Side-chain swaps in a nanobody against an NYN domain-containing protein

The target, an NYN domain-containing protein, had this sequence: MIVRNKEQRIVVLVDVQNLYYSAKNLYNSRINFKNLLKLAIQSRNLTRAIAYVIKSDINEKESDFFSAINEAGFEVKEKDLQIFPGGNKKGDWDVGIAMDAIRLGQKVDSVILISGDGDYIPVVNYLQQSLGCLVEIIAFGKTCSKNLIDIADSFTDIENFKKDLLFMKKDANHGYSLPRFTSPLSRNASHKPQLK

The starting binder, a nanobody of 117 residues, had this one: QVQLQESGGGLVQAGGSLRLSCAASGSTSSIDFTGWYRQAPGKQRELVAVIGGSETTYADSVKGRFTISRDNAKNTVYLQMDSLRPEDTAVYYCNAVRLSSPPQDYWGQGTQVTVSS

Computed backbone of the complex, before any changes:
Amino acid sequence: MIVRNKEQRIVVLVDVQNLYYSAKNLYNSRINFKNLLKLAIQSRNLTRAIAYVIKSDINEKESDFFSAINEAGFEVKEKDLQIFPGGNKKGDWDVGIAMDAIRLGQKVDSVILISGDGDYIPVVNYLQQSLGCLVEIIAFGKTCSKNLIDIADSFTDIENFKKDLLFMKKDANHGYSLPRFTSPLSRNASHKPQLK
Amino acid sequence: QVQLQESGGGLVQAGGSLRLSCAASGSTSSIDFTGWYRQAPGKQRELVAVIGGSETTYADSVKGRFTISRDNAKNTVYLQMDSLRPEDTAVYYCNAVRLSSPPQDYWGQGTQVTVSS
């Protein structure tokens, strides 16, 4: 297991959409990003915390969501979502997160990647083998790539901290947006419904 | 690409039952979650039930009355709705999610369920 101490320099990188869809579909719940960051830091020396989000549409609920993440202590990086004919979404952060992990990994002892997506396995290997970083994964165990868990220096399963990290809509004052309309839902078939 | 087609909606008296079907076509082998959402007039779309792998998730308002199930041979997900109430009146949408980057989120056109008192 890895050794953690207060002098370790860390960076926290959050794949927000990966977590959002898992929390919603597994537990009908939302993420408490303030508590997530606190869990990730564990009294260590945080250099940067970056949350990567994809804008699907600009409305009150999405703005409240991004503001809540920023108020939790994350720098928010946004990328526009493109919806092509046929409903396919384009616009992902995979390469951007990987490049930031490499760039920032040169300056830290541990990279904390908060995502279950197995597409990060190559950058995890690079950080460990070429930069000598510890790579810590925080994700939902039920939807996390098993191979990603296997190669990580540490894996923290969000499902073991549901009380602290997950909340229902009725508790919206602990996270983002109150239970109200998420978006106009009567658009054409190419429309992607807004997340609550 | 994934296309979803709902069927089975209609008008039913309170206490009655309906079964909704969602037939999926296209690249369905990579789907992580399939489920049902509903939207009543003047309300936000809300989760009803979701199935993924061996896991099922239900909104509190439907637990014990609704059952989600899947037939992999037909690429079809069902929502059995029992003990229906007027409050269940809504457009019901099938949803499928692939946890890629970005997550892919597919929706059907919706099917109307109306529960008369």

Residues are numbered sequentially along each chain, without antibody numbering. All structures and changes in binding were computed, and none was measured.

The site included a helical stretch of the target carrying Gln17, Tyr21 and Lys24 through Tyr27, along with loops around Lys90 and Thr143. The nanobody met it with its three binding loops, CDR1 to CDR3, and part of its framework. Each candidate was made by swapping binder residues in the template, the best design up to that point, and was compared with it.

The first candidate changed leucine 99 to serine in CDR3, where the leucine rested against the target's Thr143. Predicted binding shrank sharply, and no reliable pose emerged. Serine is small and polar, so it probably could not supply leucine's nonpolar contact.

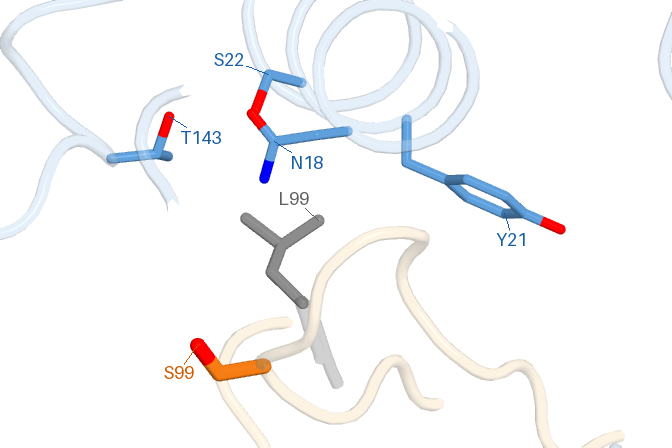
Leucine 99 to serine, overlaid on the template's pose, with the old side chain gray, the new one orange, and target residues Asn18, Tyr21, Ser22 and Thr143 blue. Dashes in these pictures mark polar contacts in a single prediction; some don't hold up in repeat predictions, and the text doesn't count them.

Next came phenylalanine 33 to tyrosine in CDR1, whose ring lay against the target's Asn25, Leu26 and Thr143. This swap strongly disfavored binding in the model, leaving the placement uncertain. Tyrosine adds only a hydroxyl, which suggests that the spot lacked room or a partner for a polar group.

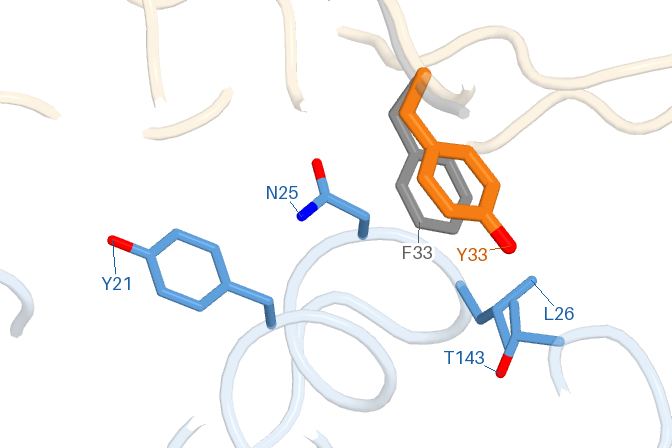
Phenylalanine 33 to tyrosine, overlaid on the template's pose, near target Asn25, Leu26 and Thr143.

Serine 100 to arginine altered a CDR3 residue that only grazed the target's Asp117. The model said this strengthened the interface, and the candidate became the template. Arginine also just brushed Asp117, but the pose shifted. Binder Leu99 gained contact with target Tyr21 and a backbone hydrogen bond to Asn18, while binder Gln1 lost its bond to Asn88. A positive charge near target Asp117 and Asp119 may have helped, though no salt bridge appeared.

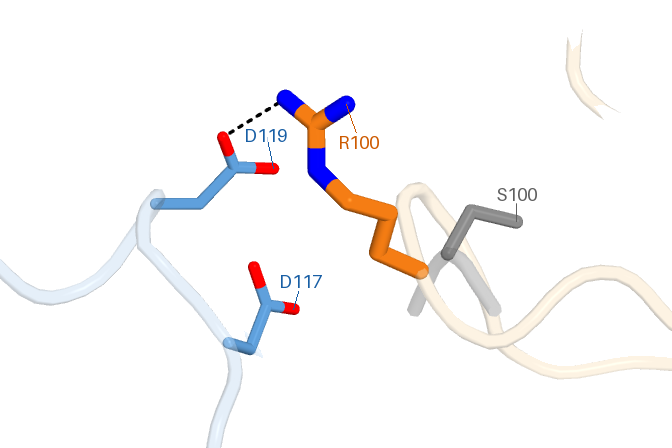
Serine 100 to arginine, near target Asp117 and Asp119.

The following candidate paired phenylalanine 33 to tyrosine with valine 97 to glutamate. The phenylalanine touched target Asn25, Leu26 and Thr143, and the CDR3 valine touched Tyr21. Binding was expected to be far weaker than the template's, with no dependable pose. Tyrosine had already been costly alone, so the glutamate's effect remained unknown.

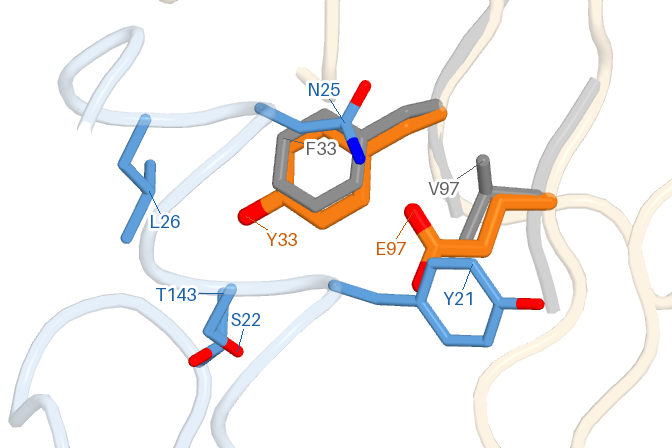
Phenylalanine 33 to tyrosine and valine 97 to glutamate, overlaid on the template's pose, near target Tyr21, Asn25, Leu26 and Thr143.

Glutamate 55 to lysine was then combined with proline 102 to glutamine. The CDR2 glutamate touched target Leu26 and formed a salt bridge with Lys142, while the CDR3 proline leaned on Asp92. Predicted binding persisted at about the same strength, and the template stayed. In a shifted pose, the lysine hydrogen-bonded to the backbone of target Leu26 and lay along Tyr27 and Lys142, and the glutamine touched Lys90 and Asp92. The new contacts may have offset the lost salt bridge.

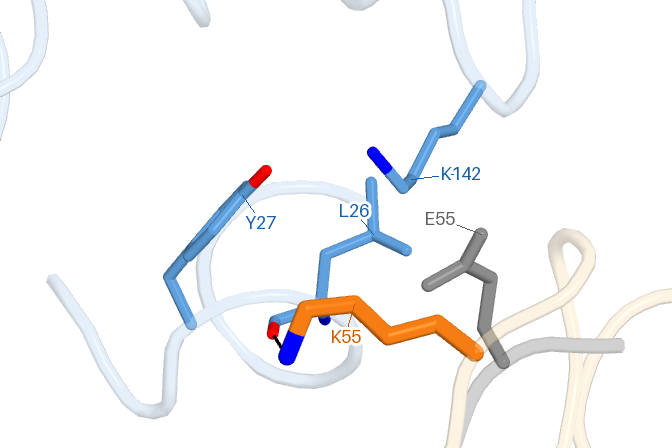
Glutamate 55 to lysine, near target Leu26, Tyr27 and Lys142.

Another candidate joined glutamate 55 to lysine with aspartate 105 to glutamate. Position 55 still held its bridge to target Lys142, and the CDR3 aspartate rested on Tyr21. The pair favored binding in the model, and both swaps entered the template. The pose moved, Lys55 made the same contacts as in the previous candidate, and Glu105 kept Tyr21 while adding a salt bridge to target Lys24. Glutamate's extra carbon plausibly supplied the reach, although neither swap was tested alone.

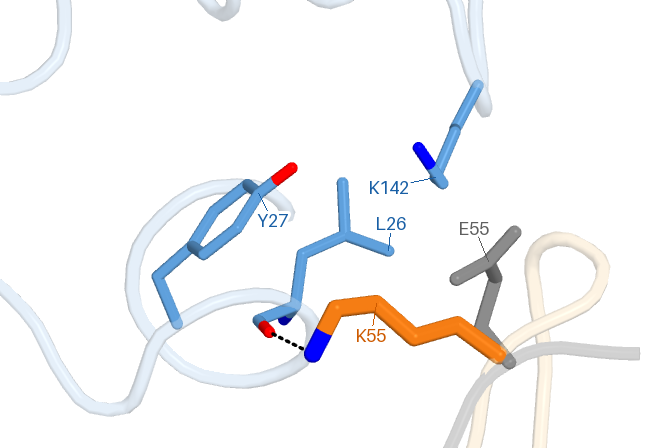
Glutamate 55 to lysine, with target Leu26, Tyr27 and Lys142.

Phenylalanine 33 to leucine, valine 50 to asparagine and tyrosine 106 to alanine came together. The phenylalanine sat against target Asn25, Leu26 and Thr143, the CDR2 valine met Asn25, and the CDR3 tyrosine skimmed Asn88. The model said the interface weakened greatly, and it found no trustworthy pose. Losing nonpolar contact around target Asn25 was a possible cause, but the swaps could not be separated.

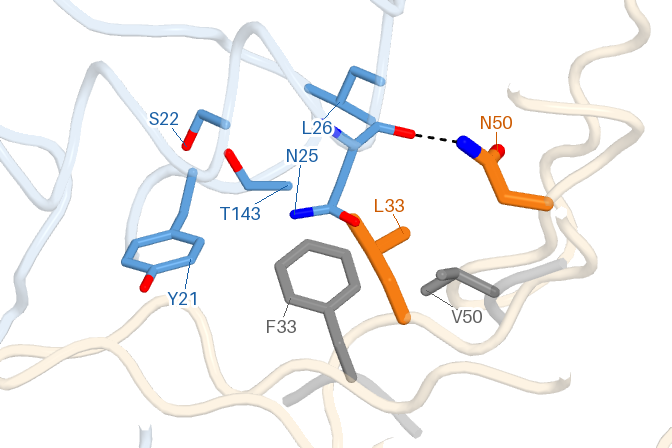
Phenylalanine 33 to leucine and valine 50 to asparagine, near target Asn25, Leu26 and Thr143.

In CDR2, glycine 52 to isoleucine accompanied threonine 57 to leucine. The glycine hardly reached target Leu26, whereas the threonine touched it and hydrogen-bonded to the backbone of Asn25 and Leu26. Much weaker binding was predicted, without a settled pose. Leucine has no hydroxyl for such bonds, and isoleucine may have crowded the space left by glycine.

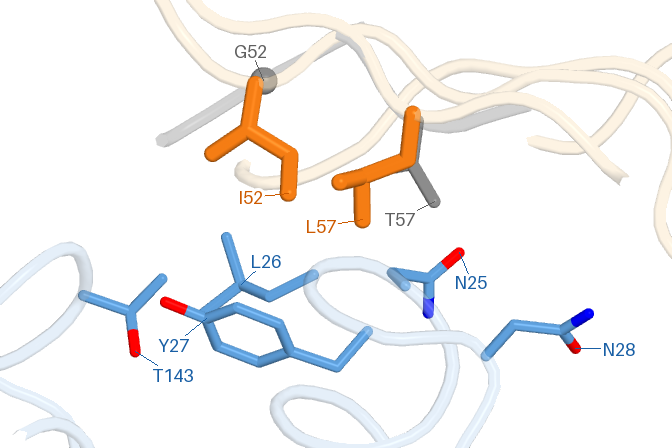
Glycine 52 to isoleucine and threonine 57 to leucine, overlaid on the template's pose, near target Asn25, Leu26 and Tyr27.

Proline 102 to isoleucine replaced a residue lying against target Lys90 and Asp92. Computed binding shrank, so the proline stayed. Isoleucine touched the same residues, and the contacts did not explain the loss. Perhaps a branched, greasy side chain suited this charged loop poorly.

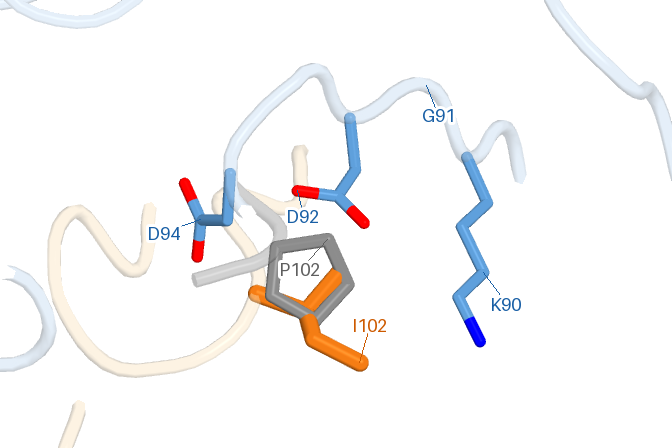
Proline 102 to isoleucine, near target Lys90, Gly91, Asp92 and Asp94.

Its neighbor was changed next, proline 103 to phenylalanine, at a position touching target Gln17 and Tyr21. The swap had a roughly neutral influence on predicted binding and was not kept. Phenylalanine retained both contacts and added a hydrogen bond between its backbone and that of target Gly91. Binder Glu105 traded its salt bridge with Lys24 for one with Lys89, so gains and losses may have balanced.

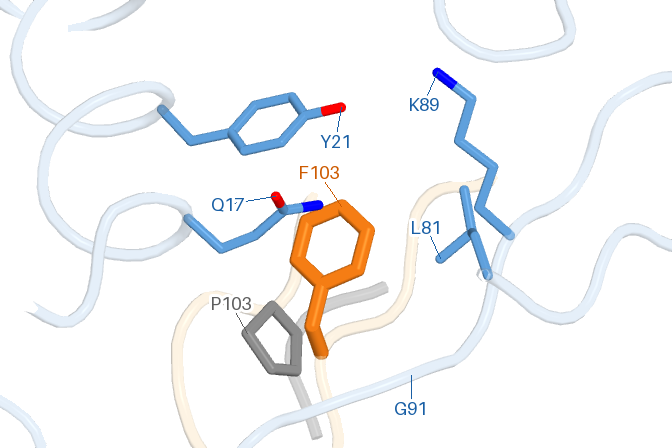
Proline 103 to phenylalanine, near target Gln17, Tyr21, Lys89 and Gly91.

One candidate combined arginine 100 to threonine, proline 102 to arginine and glutamate 105 to lysine. The old residues respectively grazed target Asp117, touched Lys90 and Asp92, and lay on Tyr21 while bridging to Lys24. The model indicated a much weaker interface and could not place the binder reliably. The new positive charges may have been repelled by target Lys90 and Lys24, though no swap could be singled out.

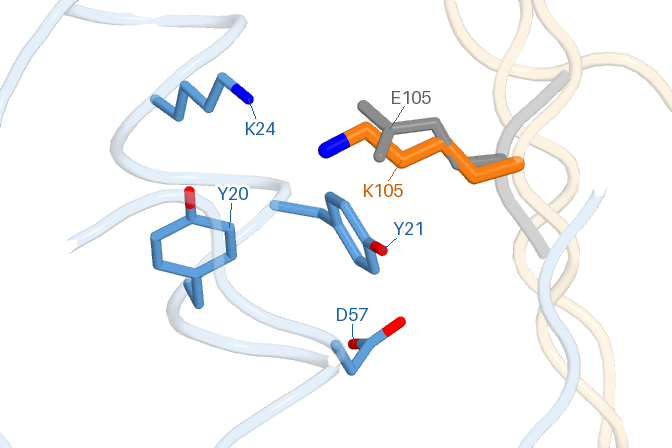
Glutamate 105 to lysine, overlaid on the template's pose, near target Tyr21 and Lys24.

Phenylalanine 33 to tyrosine returned alongside threonine 57 to alanine and leucine 99 to tryptophan. The phenylalanine and leucine shared target Thr143, the leucine also met Tyr21, and the threonine bonded to the backbone of Asn25 and Leu26. Binding was expected to fall far below the template's, and the pose was unresolved. The tyrosine could have sufficed, although alanine also removed a hydroxyl and tryptophan added considerable bulk.

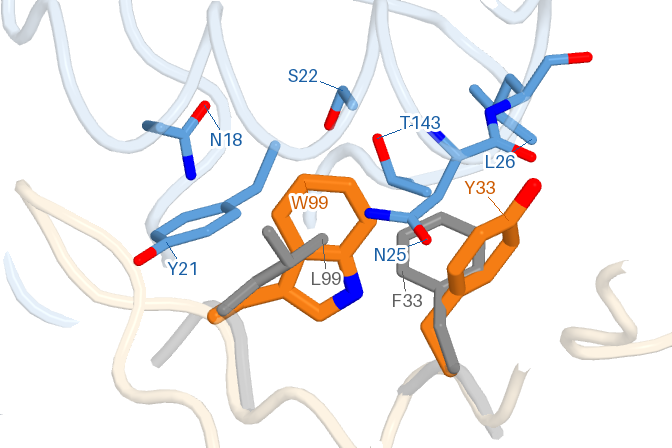
Leucine 99 to tryptophan and phenylalanine 33 to tyrosine, overlaid on the template's pose, near target Tyr21, Asn25, Leu26 and Thr143.

Phenylalanine 33 to isoleucine was tried with glutamine 104 to lysine and glutamate 105 to tyrosine. The ring contacted target Asn25, Leu26 and Thr143, the CDR3 glutamine skirted Lys89 and Lys90, and the glutamate met Tyr21 and Lys24. Predicted binding dropped steeply, with no convincing pose. Losing the ring or the salt bridge could each have contributed.

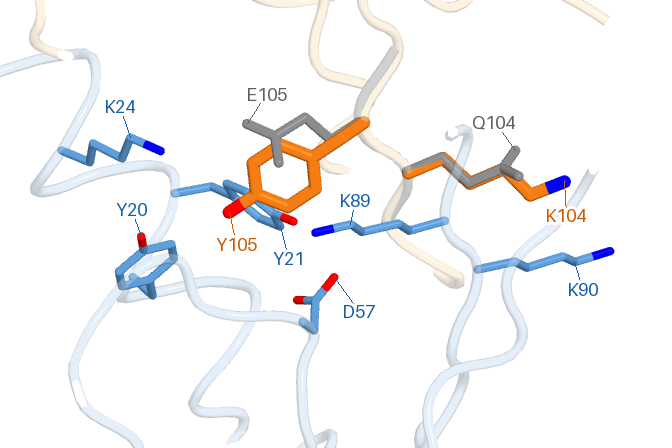
Glutamate 105 to tyrosine and glutamine 104 to lysine, overlaid on the template's pose, near target Tyr21, Lys24, Lys89 and Lys90.

Phenylalanine 33 to methionine was made alone, again at the contact with target Asn25, Leu26 and Thr143. It strongly disfavored binding in the model, and no firm pose resulted. Methionine is nonpolar but flexible, so greasiness alone seemed insufficient. Together with the tyrosine result, this suggested a need for a flat ring without a polar tip.

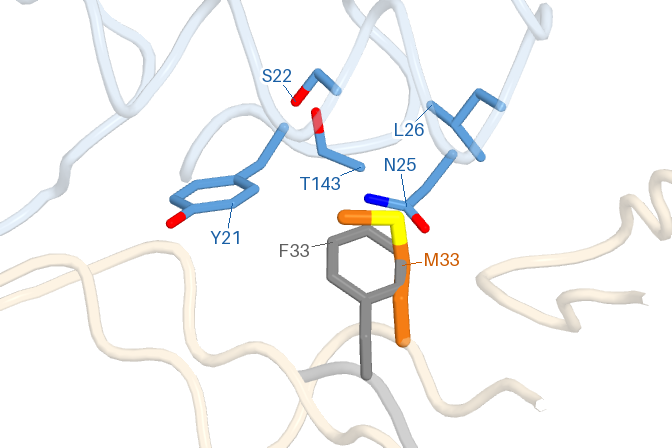
Phenylalanine 33 to methionine, near target Asn25, Leu26 and Thr143.

Alanine 59 to leucine was combined with proline 102 to glutamine and glutamine 104 to lysine. The CDR2 alanine had no steady contact, the proline touched target Lys90 and Asp92, and the old glutamine brushed Lys89 and Lys90. The model said the interface strengthened, and all three swaps joined the template. In a shifted pose, Gln102 kept the proline's contacts and hydrogen-bonded to target Gln17 and the backbone of Gly91. Lys104 lay against Gln17 and Tyr21, while Leu59 only grazed Asn28. The CDR3 contacts offered the likeliest explanation, but both of those swaps had appeared in candidates that brought no gain, so context probably mattered.

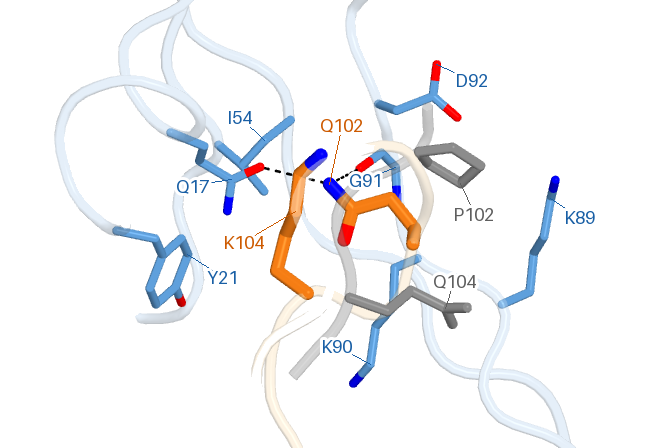
Proline 102 to glutamine and glutamine 104 to lysine, near target Gln17, Tyr21, Lys90, Gly91 and Asp92.

Valine 50 to alanine, lysine 104 to arginine and glutamate 105 to tryptophan followed. The valine touched target Asn25, the lysine touched Gln17 and Tyr21, and the glutamate hydrogen-bonded to Tyr21 and bridged to Lys24. Weaker binding was predicted, and the template stood. The pose moved, with alanine still on Asn25 and tryptophan against Gln17, Tyr21 and Gly91. Arginine ended up beside the like charge of target Lys90. That repulsion and the lost salt bridge may have outweighed the new packing.

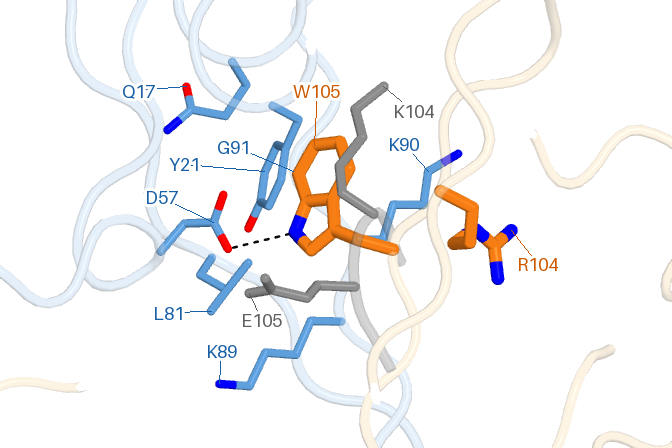
Glutamate 105 to tryptophan and lysine 104 to arginine, near target Gln17, Tyr21, Lys90 and Gly91.

Leucine 99 to valine shortened a side chain that touched target Tyr21 and Thr143. Computed binding shrank greatly, and the leucine was retained. Valine lost both contacts, making a backbone hydrogen bond to target Asn18 instead. The pose shifted, and binder Gln102 lost its bonds to Gln17 and Gly91. As with serine, the shorter side chain apparently could not fill leucine's place.

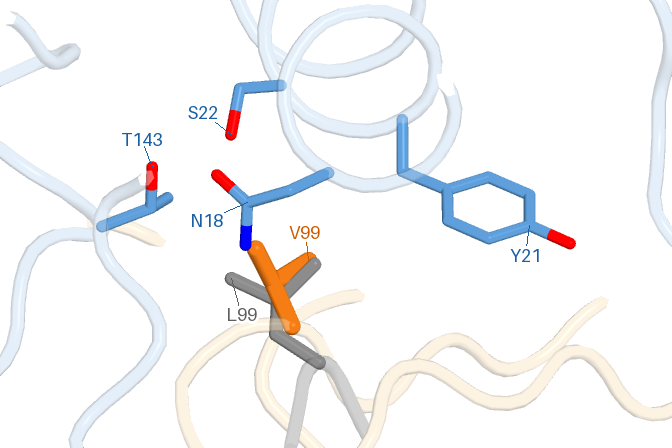
Leucine 99 to valine, near target Asn18, Tyr21, Ser22 and Thr143.

The best design overall carried glutamate 55 to lysine, alanine 59 to leucine, serine 100 to arginine, proline 102 to glutamine, glutamine 104 to lysine and aspartate 105 to glutamate. It was predicted to bind far better than the start, with a confidently modelled interface.

Its sequence was: QVQLQESGGGLVQAGGSLRLSCAASGSTSSIDFTGWYRQAPGKQRELVAVIGGSKTTYLDSVKGRFTISRDNAKNTVYLQMDSLRPEDTAVYYCNAVRLRSQPKEYWGQGTQVTVSS

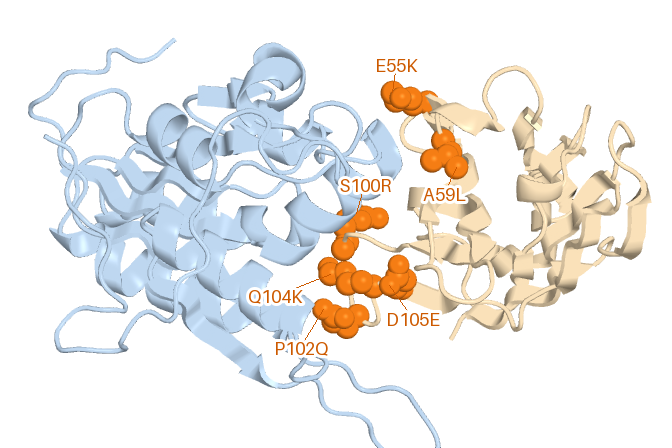
The whole final complex, with the target pale blue, the binder pale orange and side chains that differ from the start as orange spheres.

For this target, the predictions favored a closely fitted nonpolar center: phenylalanine at binder position 33 against target Asn25, Leu26 and Thr143, and leucine at 99 against Tyr21 and Thr143. Every candidate that altered either fared far worse in the model. Binder Val97 on Tyr21, Val50 on Asn25 and Thr57 bonding to the backbone of Asn25 and Leu26 completed this patch, though none was changed alone.

Around that center, the predictions favored long polar or charged side chains. These were arginine at 100 near target Asp117, glutamine at 102 bonding to Gln17 and Gly91, lysine at 104 along Tyr21, glutamate at 105 reaching Lys24, and lysine at 55 by Leu26 and Tyr27. Only the arginine was tested by itself. The predictions argued against replacing the ring at 33, shortening the side chain at 99 or putting isoleucine at 102. More tentatively, they also disfavored giving up the hydroxyl at 57 or the acid at 105, and pointing positive charges at the target's Lys24 or Lys90.